# Side-chain swaps in a minibinder against an NgoFVII B3-like domain

The target is a bacterial protein containing the C-terminal B3-like DNA-binding domain of the type II restriction endonuclease NgoFVII.

Target sequence: MAQSGDVYNIEIKEVHMNWGTKRQTQNRESVAGEGYIPIPAQKAKLFDIFNSNALKSTNPKTSEKLGVNLFDCYDQNGFVGKVKATGTSQAGDVYAKQFSGSGNLKLIGTWFQKNNISAGDWIEVSWINATQIFIKKI

Starting binder: QTLAERRRETVKRAFRTFAESTVKNYGNTPELESLVRQHEAEDNMAKMLELFAKLIRAKRRLAAAQ

Co-folded model of the target and the binder:
């Protein structure tokens, strides 16, 4: 389980900002676009950041012991929203590969726009505590 | 630098970023000033997190008042 002050830095690439490209071009609401913040595999393992889909695809008793995958996300302006740690769309990954908006696919993409994130920019993700993360452009 | 020191530094950095943005957006207040001073002097992680929670709530109140 991640602890207060755990941290990683990650480069945002164009693929992270343009996840639903077809849906972005078809829908005015997707102007902010879909997006996600990647989680390095070594950090997901080190911090025990589990894929929420793994909890659904494994034994319920085993899944209950895998740990936290839902986080309150904050930035310098306050609460951004709830984020979920996920893997691929298929059940099978134990460790998460990215953060995305829980119930809101546009949360992270909107945050990228509001904070002027472009491909090549870096983000710091840090844990305030086990269930709260802080994100910041660096 | 130890792992514990690095974790405290990380939380302090996040606190400062939040506090500076709050002051920029709403002006400095006695409450914000006091929270910043207490957090900068604090080395206990549990107390640092409590101060962070107070800062989040203070910002929320300032935003609601506008």
């Amino acid at each position: 389980m991640a602890q207060s002050g755990d941290v990683y830095n990650i480069e945002i690439k164009e693929v992270h900002m343009n996840w639903g490209t077809k849906r972005q071009t078809q829908n005015r609401e997707s102007v902010a676009g879909e997006g996600y913040i990647p989680i390095p595999a070594q950090k997901a393992k080190l911090f025990d950041i589990f894929n929420s889909n793994a909890l659904k695809s494994t034994n319920p008793k085993t899944s209950e012991k895998l740990g936290v995958n839902l986080f309150d996300c904050y930035d310098q302006n306050g609460f951004v929203g709830k984020v979920k740690a996920t893997g691929t769309s298929q059940a099978g990954d134990v460790y998460a590969k990215q953060f995305s908006g829980s119930g809101n696919l546009k949360l992270i993409g909107t945050w990228f726009q509001k904070n002027n994130i472009s491909a090549g920019d870096w983000i710091e993700v840090s844990w305030i505590n086990a269930t709260q993360i802080f994100i910041k452009k660096i | 630098q130890t792992l514990a020191e690095r974790r405290r530094e990380t939380v302090k950095r996040a606190f400062r970023t939040f506090a500076e943005s709050t002051v920029k957006n709403y002006g400095n207040t006695p409450e914000l000033e006091s929270l910043v001073r207490q957090h900068e002097a604090e080395d206990n992680m549990a107390k640092m997190l409590e101060l962070f929670a107070k800062l989040i709530r203070a910002k929320r109140r300032l935003a609601a008042a506008q």

All structures and binding outcomes here come from computation rather than measurement.

## Arg7 to Val

Q: What does swapping the binder's Arg7 to Val do?

A: It is predicted to be strongly deleterious. On helix 1, arginine forms a salt bridge with target Asp6, hydrogen-bonds to Gln3 and rests against Gly5. Valine's short hydrocarbon cannot supply that polar chemistry, which may explain why the variant has no reliable placement. The starting design remains the parent, the running best on which each swap is made.

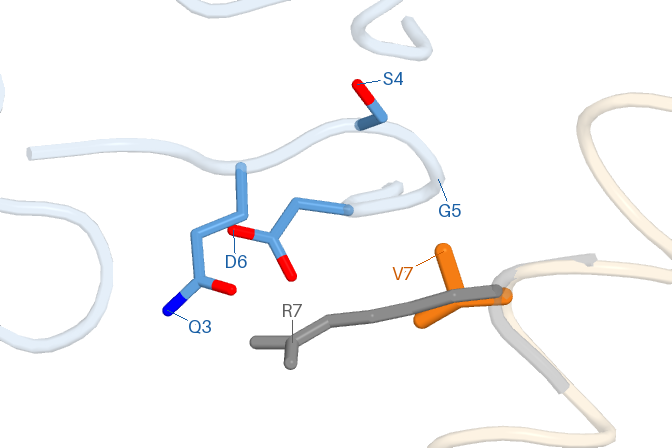
Arg7 to Val overlaid on the parent's pose, with the old side chain gray, the new one orange and target Gln3 through Asp6 blue. Dashes in these pictures mark polar contacts in a single prediction; only those that persist from model to model count as bonds in the text.

## Phe52 to Leu

Q: How does Phe52 to Leu fare on binder helix 3?

A: The prediction is deleterious. Phenylalanine lies against target Ile128 and Phe134, whereas the leucine variant's position is uncertain. Leucine is also hydrophobic, but probably covers this patch less fully.

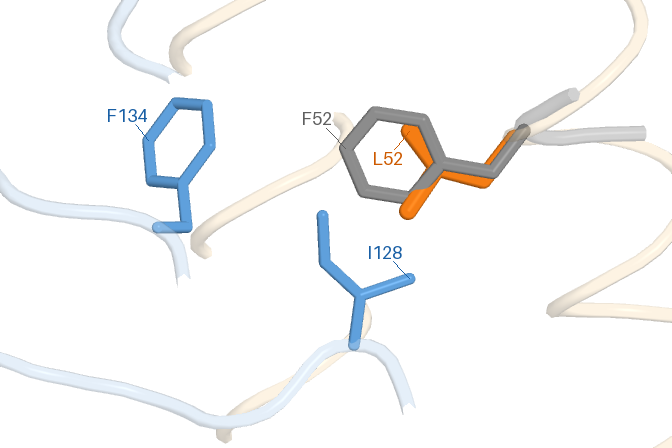
Phe52 to Leu beside target Ile128 and Phe134.

## Ile56 to Leu

Q: What follows from changing binder Ile56 to Leu?

A: A strongly deleterious effect is predicted. Isoleucine on helix 3 meets target Tyr74, and with its isomer no dependable complex emerges. Size is unchanged, so the position of the branch seems to matter.

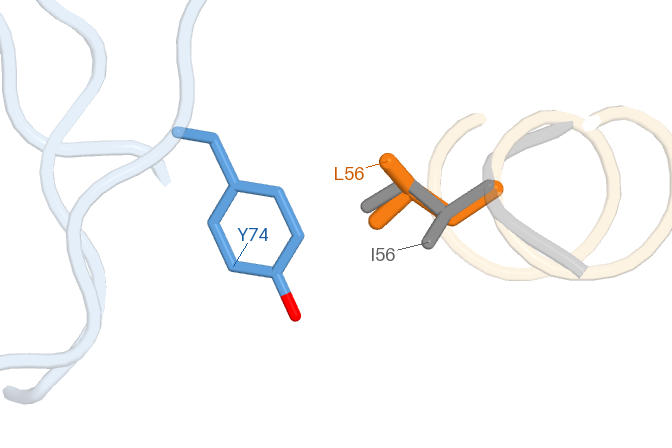
Ile56 to Leu on the parent's pose, near target Tyr74.

## Ile56 to His

Q: And the binder's Ile56 to His?

A: This too is predicted to be strongly deleterious. A polar ring replaces the hydrocarbon against target Tyr74, and the docking becomes uncertain. Taken with leucine, this suggests a preference for isoleucine's particular shape.

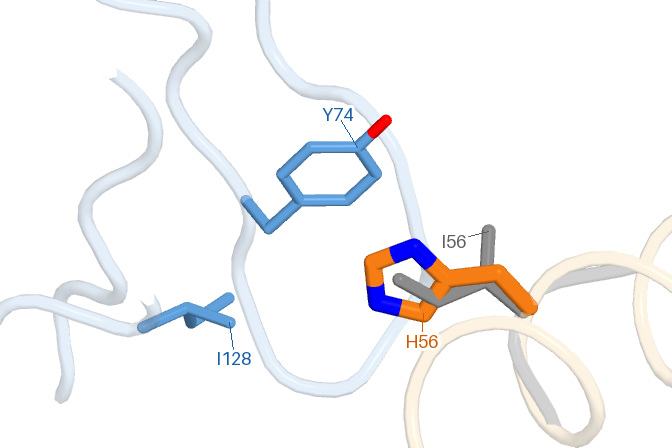
Ile56 to His on the parent's pose, with target Tyr74 and Ile128.

## Arg13 to His

Q: What happens with Arg13 to His on binder helix 1?

A: The swap is computed to be strongly deleterious. Arginine pairs with target Glu124, despite the nearby positive charge of target Lys136. Histidine, shorter and mostly uncharged, probably cannot keep that salt bridge, and no clear binding mode appears.

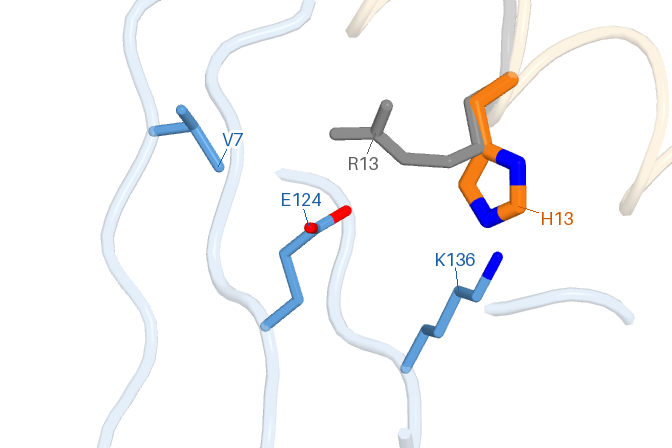
Arg13 to His on the parent's pose, near target Val7, Glu124 and Lys136.

## Phe18 to Met

Q: How does the binder respond to Phe18 to Met?

A: The predicted effect is strongly deleterious. From helix 1, the ring touches target Gln76 and Gly78 in a loop and Phe134 on a strand. The variant cannot be placed reliably, perhaps because flexible methionine spans these surfaces less well.

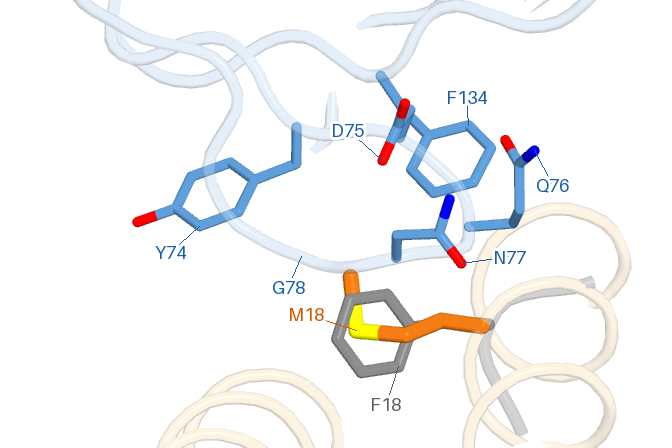
Phe18 to Met among target Gln76, Gly78 and Phe134.

## Phe52 to Gly

Q: What comes of changing binder Phe52 to Gly?

A: It is predicted to be strongly deleterious. Glycine leaves no side chain for target Ile128 and Phe134, may loosen the helix, and yields no convincing complex. Leucine's smaller penalty suggests that hydrophobic bulk partly substitutes for the ring.

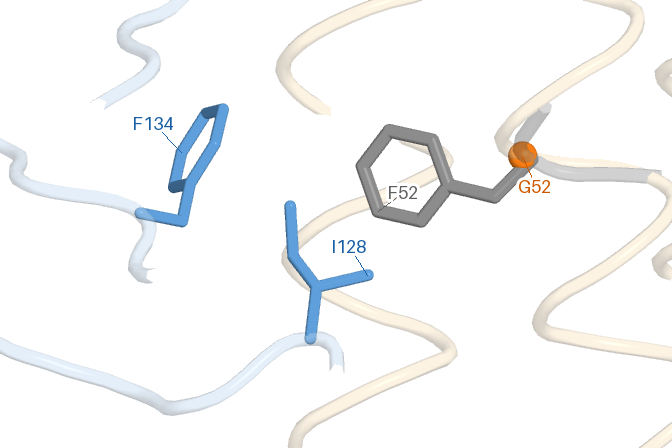
Phe52 to Gly on the parent's pose, facing target Ile128 and Phe134.

## Arg13 to Leu

Q: Where does Arg13 to Leu leave the binder?

A: Behind the parent, with a deleterious prediction. Leucine cannot pair with target Glu124, and the binding mode is unresolved. Both replacements at this position point to the value of the charge, though the contacts do not explain why leucine costs less than histidine.

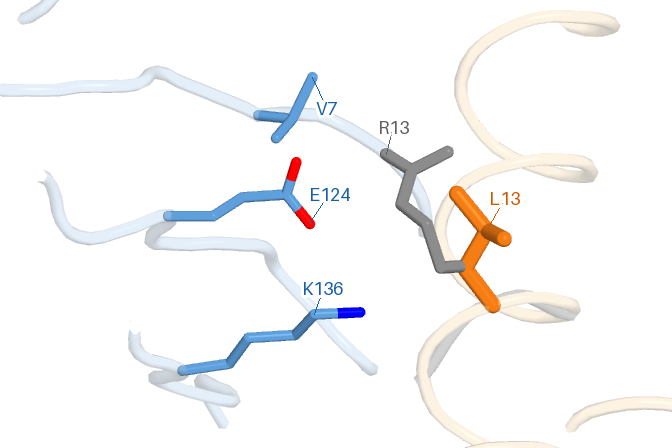
Arg13 to Leu on the parent's pose, with target Val7, Glu124 and Lys136.

## Lys59 to Gln

Q: What does Lys59 to Gln do on binder helix 3?

A: It is predicted to be strongly beneficial. Glutamine keeps lysine's hydrogen bond to the backbone of target Asn77, while binder Asn25 gains a hydrogen bond to the same residue. An uncharged amide may let both helices settle better around this loop. The variant becomes the parent.

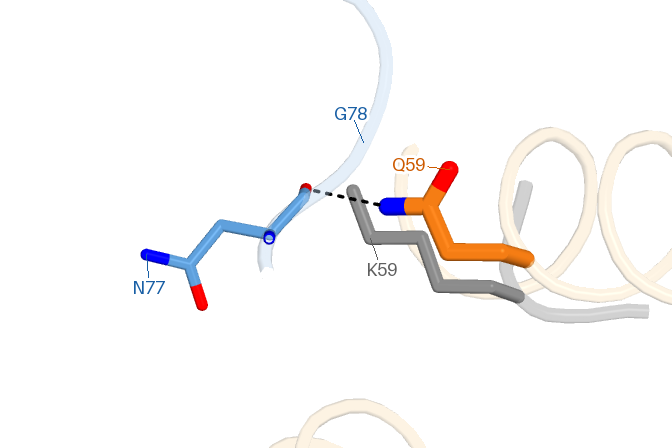
Lys59 to Gln beside target Asn77 and Gly78.

## Ala19 to Arg

Q: How does Ala19 to Arg fare on binder helix 1?

A: The prediction is strongly deleterious. Neither residue touches the target consistently, so the contacts offer no explanation. One possibility is that a long, charged side chain disturbs the binder's own fold.

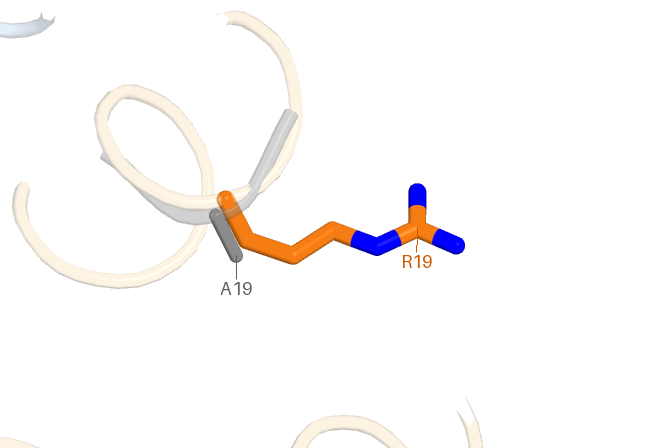
Ala19 to Arg, with no target residue close enough to draw.

## Thr10 to Leu

Q: What is the effect of Thr10 to Leu on binder helix 1?

A: It is computed to be strongly deleterious. Threonine sits against target Gly5 and Val7 and hydrogen-bonds to the Gly5 backbone. Larger, nonpolar leucine gives no trustworthy placement, possibly because it crowds that close approach.

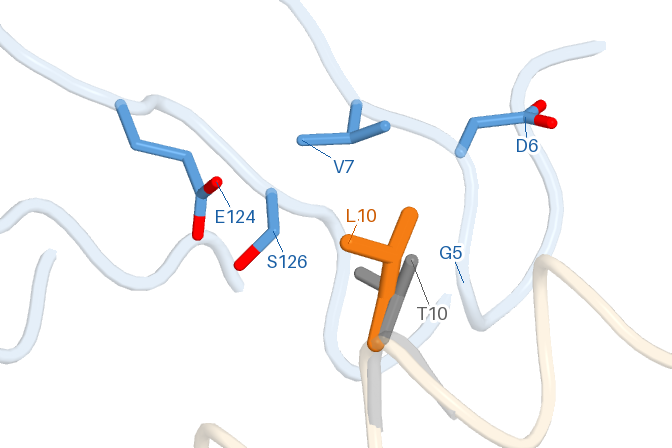
Thr10 to Leu on the parent's pose, near target Gly5, Val7 and Ser126.

## Thr10 to Tyr

Q: What about binder Thr10 to Tyr?

A: Again the swap is predicted to be strongly deleterious. Tyrosine has a hydroxyl, but carries it on a ring that probably cannot fit threonine's space beside target Gly5 and Val7. Its contacts remain uncertain.

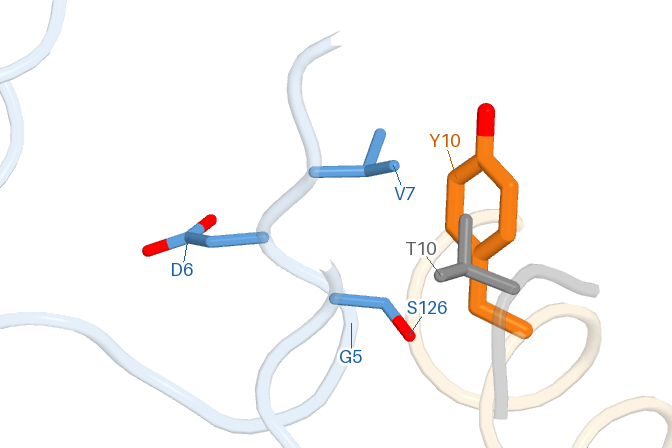
Thr10 to Tyr with target Gly5, Asp6, Val7 and Ser126.

## Gln59 to Phe

Q: What happens on changing binder Gln59 to Phe?

A: A strongly deleterious outcome is predicted. The ring cannot reproduce glutamine's hydrogen bond to the backbone of target Asn77, and the complex is poorly defined. Simply lacking lysine's charge is apparently not enough, and the site seems to favor an uncharged hydrogen-bonding group.

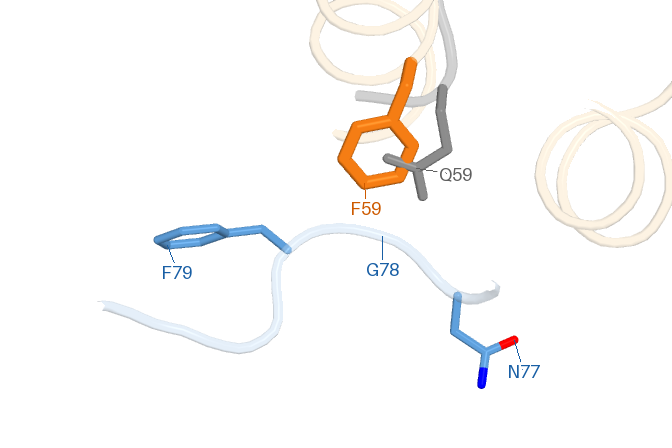
Gln59 to Phe near target Asn77, Gly78 and Phe79.

## Asn25 to Thr

Q: How does Asn25 to Thr on binder helix 1 compare with the parent?

A: It is predicted to be strongly deleterious. Asparagine hydrogen-bonds to target Asn77, while threonine makes no lasting target contact. Its hydroxyl probably falls short of where the amide reaches.

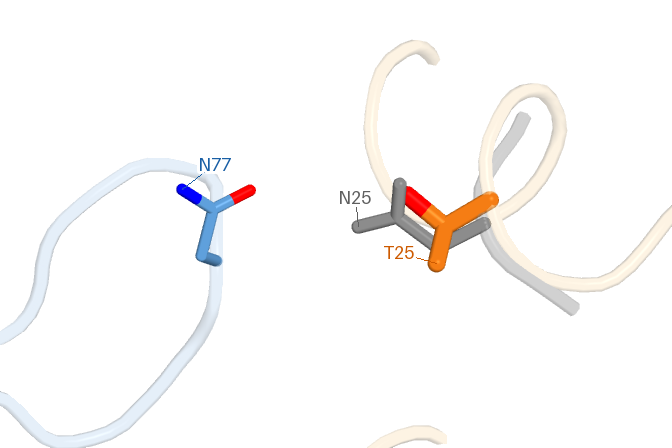
Asn25 to Thr beside target Asn77.

## Thr22 to Gln

Q: What does Thr22 to Gln bring to binder helix 1?

A: The computed effect is strongly deleterious. Threonine only grazes target Gln76, and glutamine adds a hydrogen bond to that residue's backbone. However, binder Phe18 loses contact with target Gln76, and binder Asn25 loses its bond to target Asn77. These losses seem to outweigh both the new bond and the separation of binder Arg13 from the like charge of target Lys136.

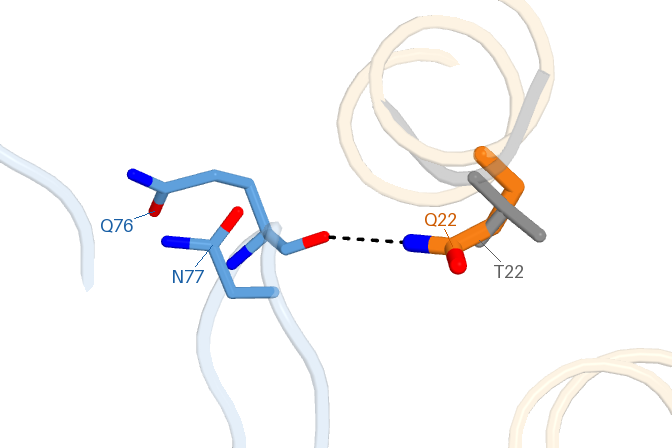
Thr22 to Gln next to target Gln76 and Asn77.

## Arg57 to Ala

Q: What follows from Arg57 to Ala on binder helix 3?

A: The swap is predicted to be beneficial. Neither side chain has a persistent target contact, so the interface does not explain the gain. Alanine may suit the helix, or trimming positive charge may help. The new parent carries both Ala57 and Gln59.

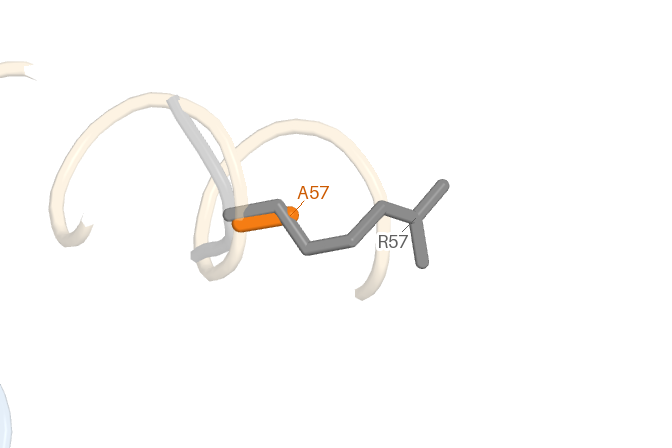
Arg57 to Ala, with no target residue within drawing range.

## Ser21 to Asp

Q: How does Ser21 to Asp turn out on binder helix 1?

A: Strongly deleterious, according to the prediction. Serine nestles against target Gln76, hydrogen-bonding to its backbone and to Asn77. Aspartate is larger and charged, and its side chain cannot donate a hydrogen bond. Any of these differences could explain why it finds no settled docking.

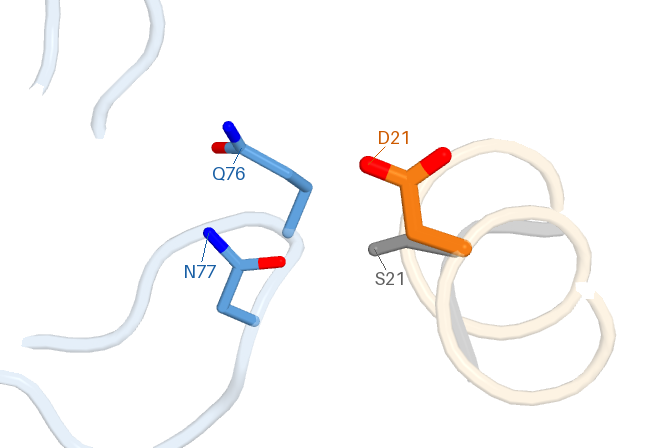
Ser21 to Asp against target Gln76 and Asn77.

## Thr17 to Phe

Q: What does Thr17 to Phe do on binder helix 1?

A: It is predicted to be roughly neutral. Threonine touches target Phe134 and hydrogen-bonds to Lys136. Phenylalanine gives up that bond but lies against target Gln76, Phe134 and Lys136, so broader packing plausibly offsets the loss. The parent keeps threonine.

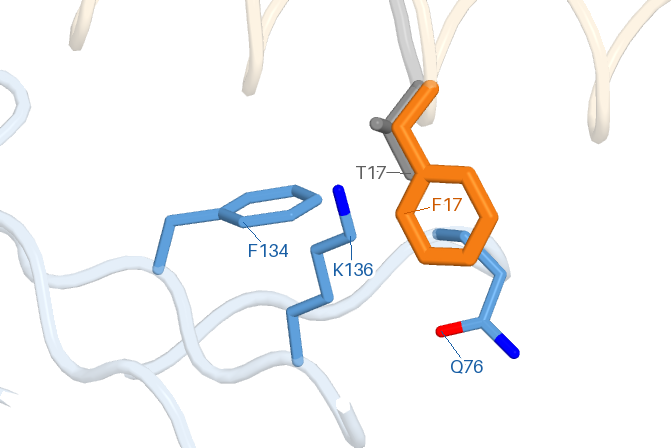
Thr17 to Phe among target Gln76, Phe134 and Lys136.

## Thr10 to Asn

Q: How does a round with binder Thr10 to Asn go?

A: The predicted result is about neutral. In the current parent, threonine touches target Gly5 and Val7 without its earlier hydrogen bond. Asparagine keeps that packing and bonds to the Gly5 backbone, for no clear gain. Set beside leucine and tyrosine, this suggests that a compact polar residue suffices. The parent is unchanged.

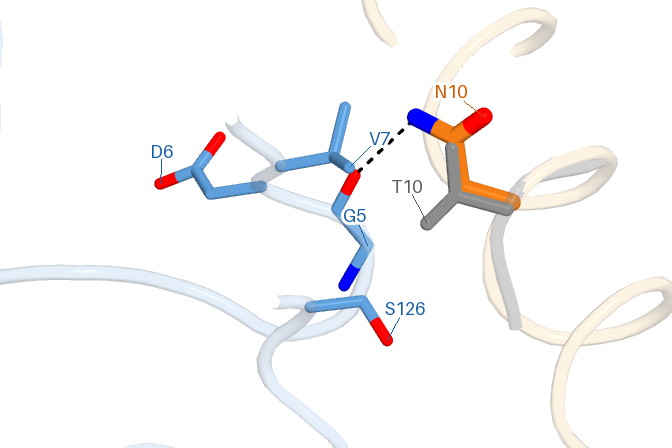
Thr10 to Asn near target Gly5, Asp6, Val7 and Ser126.

## The design with Arg57 to Ala and Lys59 to Gln

The best design across these rounds carries both swaps, which together are predicted to be strongly beneficial relative to the start. Its interface is modelled with confidence and includes a hydrogen bond from binder Arg60 to target Tyr74.

Final binder: QTLAERRRETVKRAFRTFAESTVKNYGNTPELESLVRQHEAEDNMAKMLELFAKLIAAQRRLAAAQ

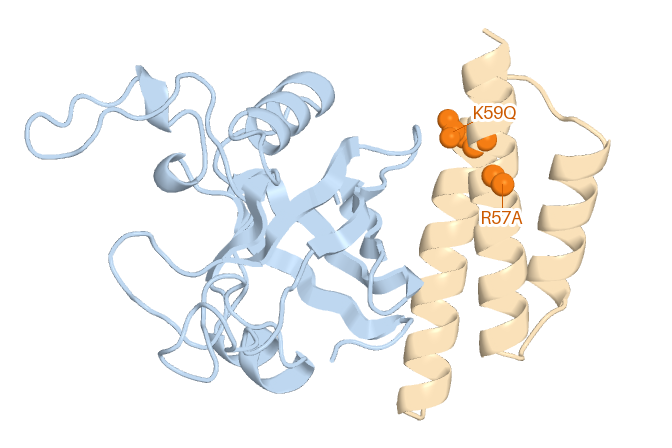
The whole final complex, with the target pale blue, the binder pale orange and the Ala57 and Gln59 side chains as orange spheres.

Q: What does this target want from a binder?

A: The predictions favor a closely fitted hydrophobic center: binder Phe18 against target Phe134, binder Phe52 against target Ile128, and binder Ile56 against target Tyr74. Even conservative replacements there are disfavored.

Around target Gln76 and Asn77, they favor uncharged hydrogen-bonding side chains of suitable reach, namely binder Ser21, Asn25 and Gln59. Binder Arg7 and Arg13 supply the preferred positive charges opposite target Asp6 and Glu124. Binder position 10 suits threonine or asparagine, position 17 accepts threonine or phenylalanine, and position 57 does better with alanine than arginine.

In the binder, the predictions argue against bulk at position 10, arginine at 19, aspartate at 21, and glutamine at 22, where a new hydrogen bond comes with the loss of neighboring contacts to the target's loop.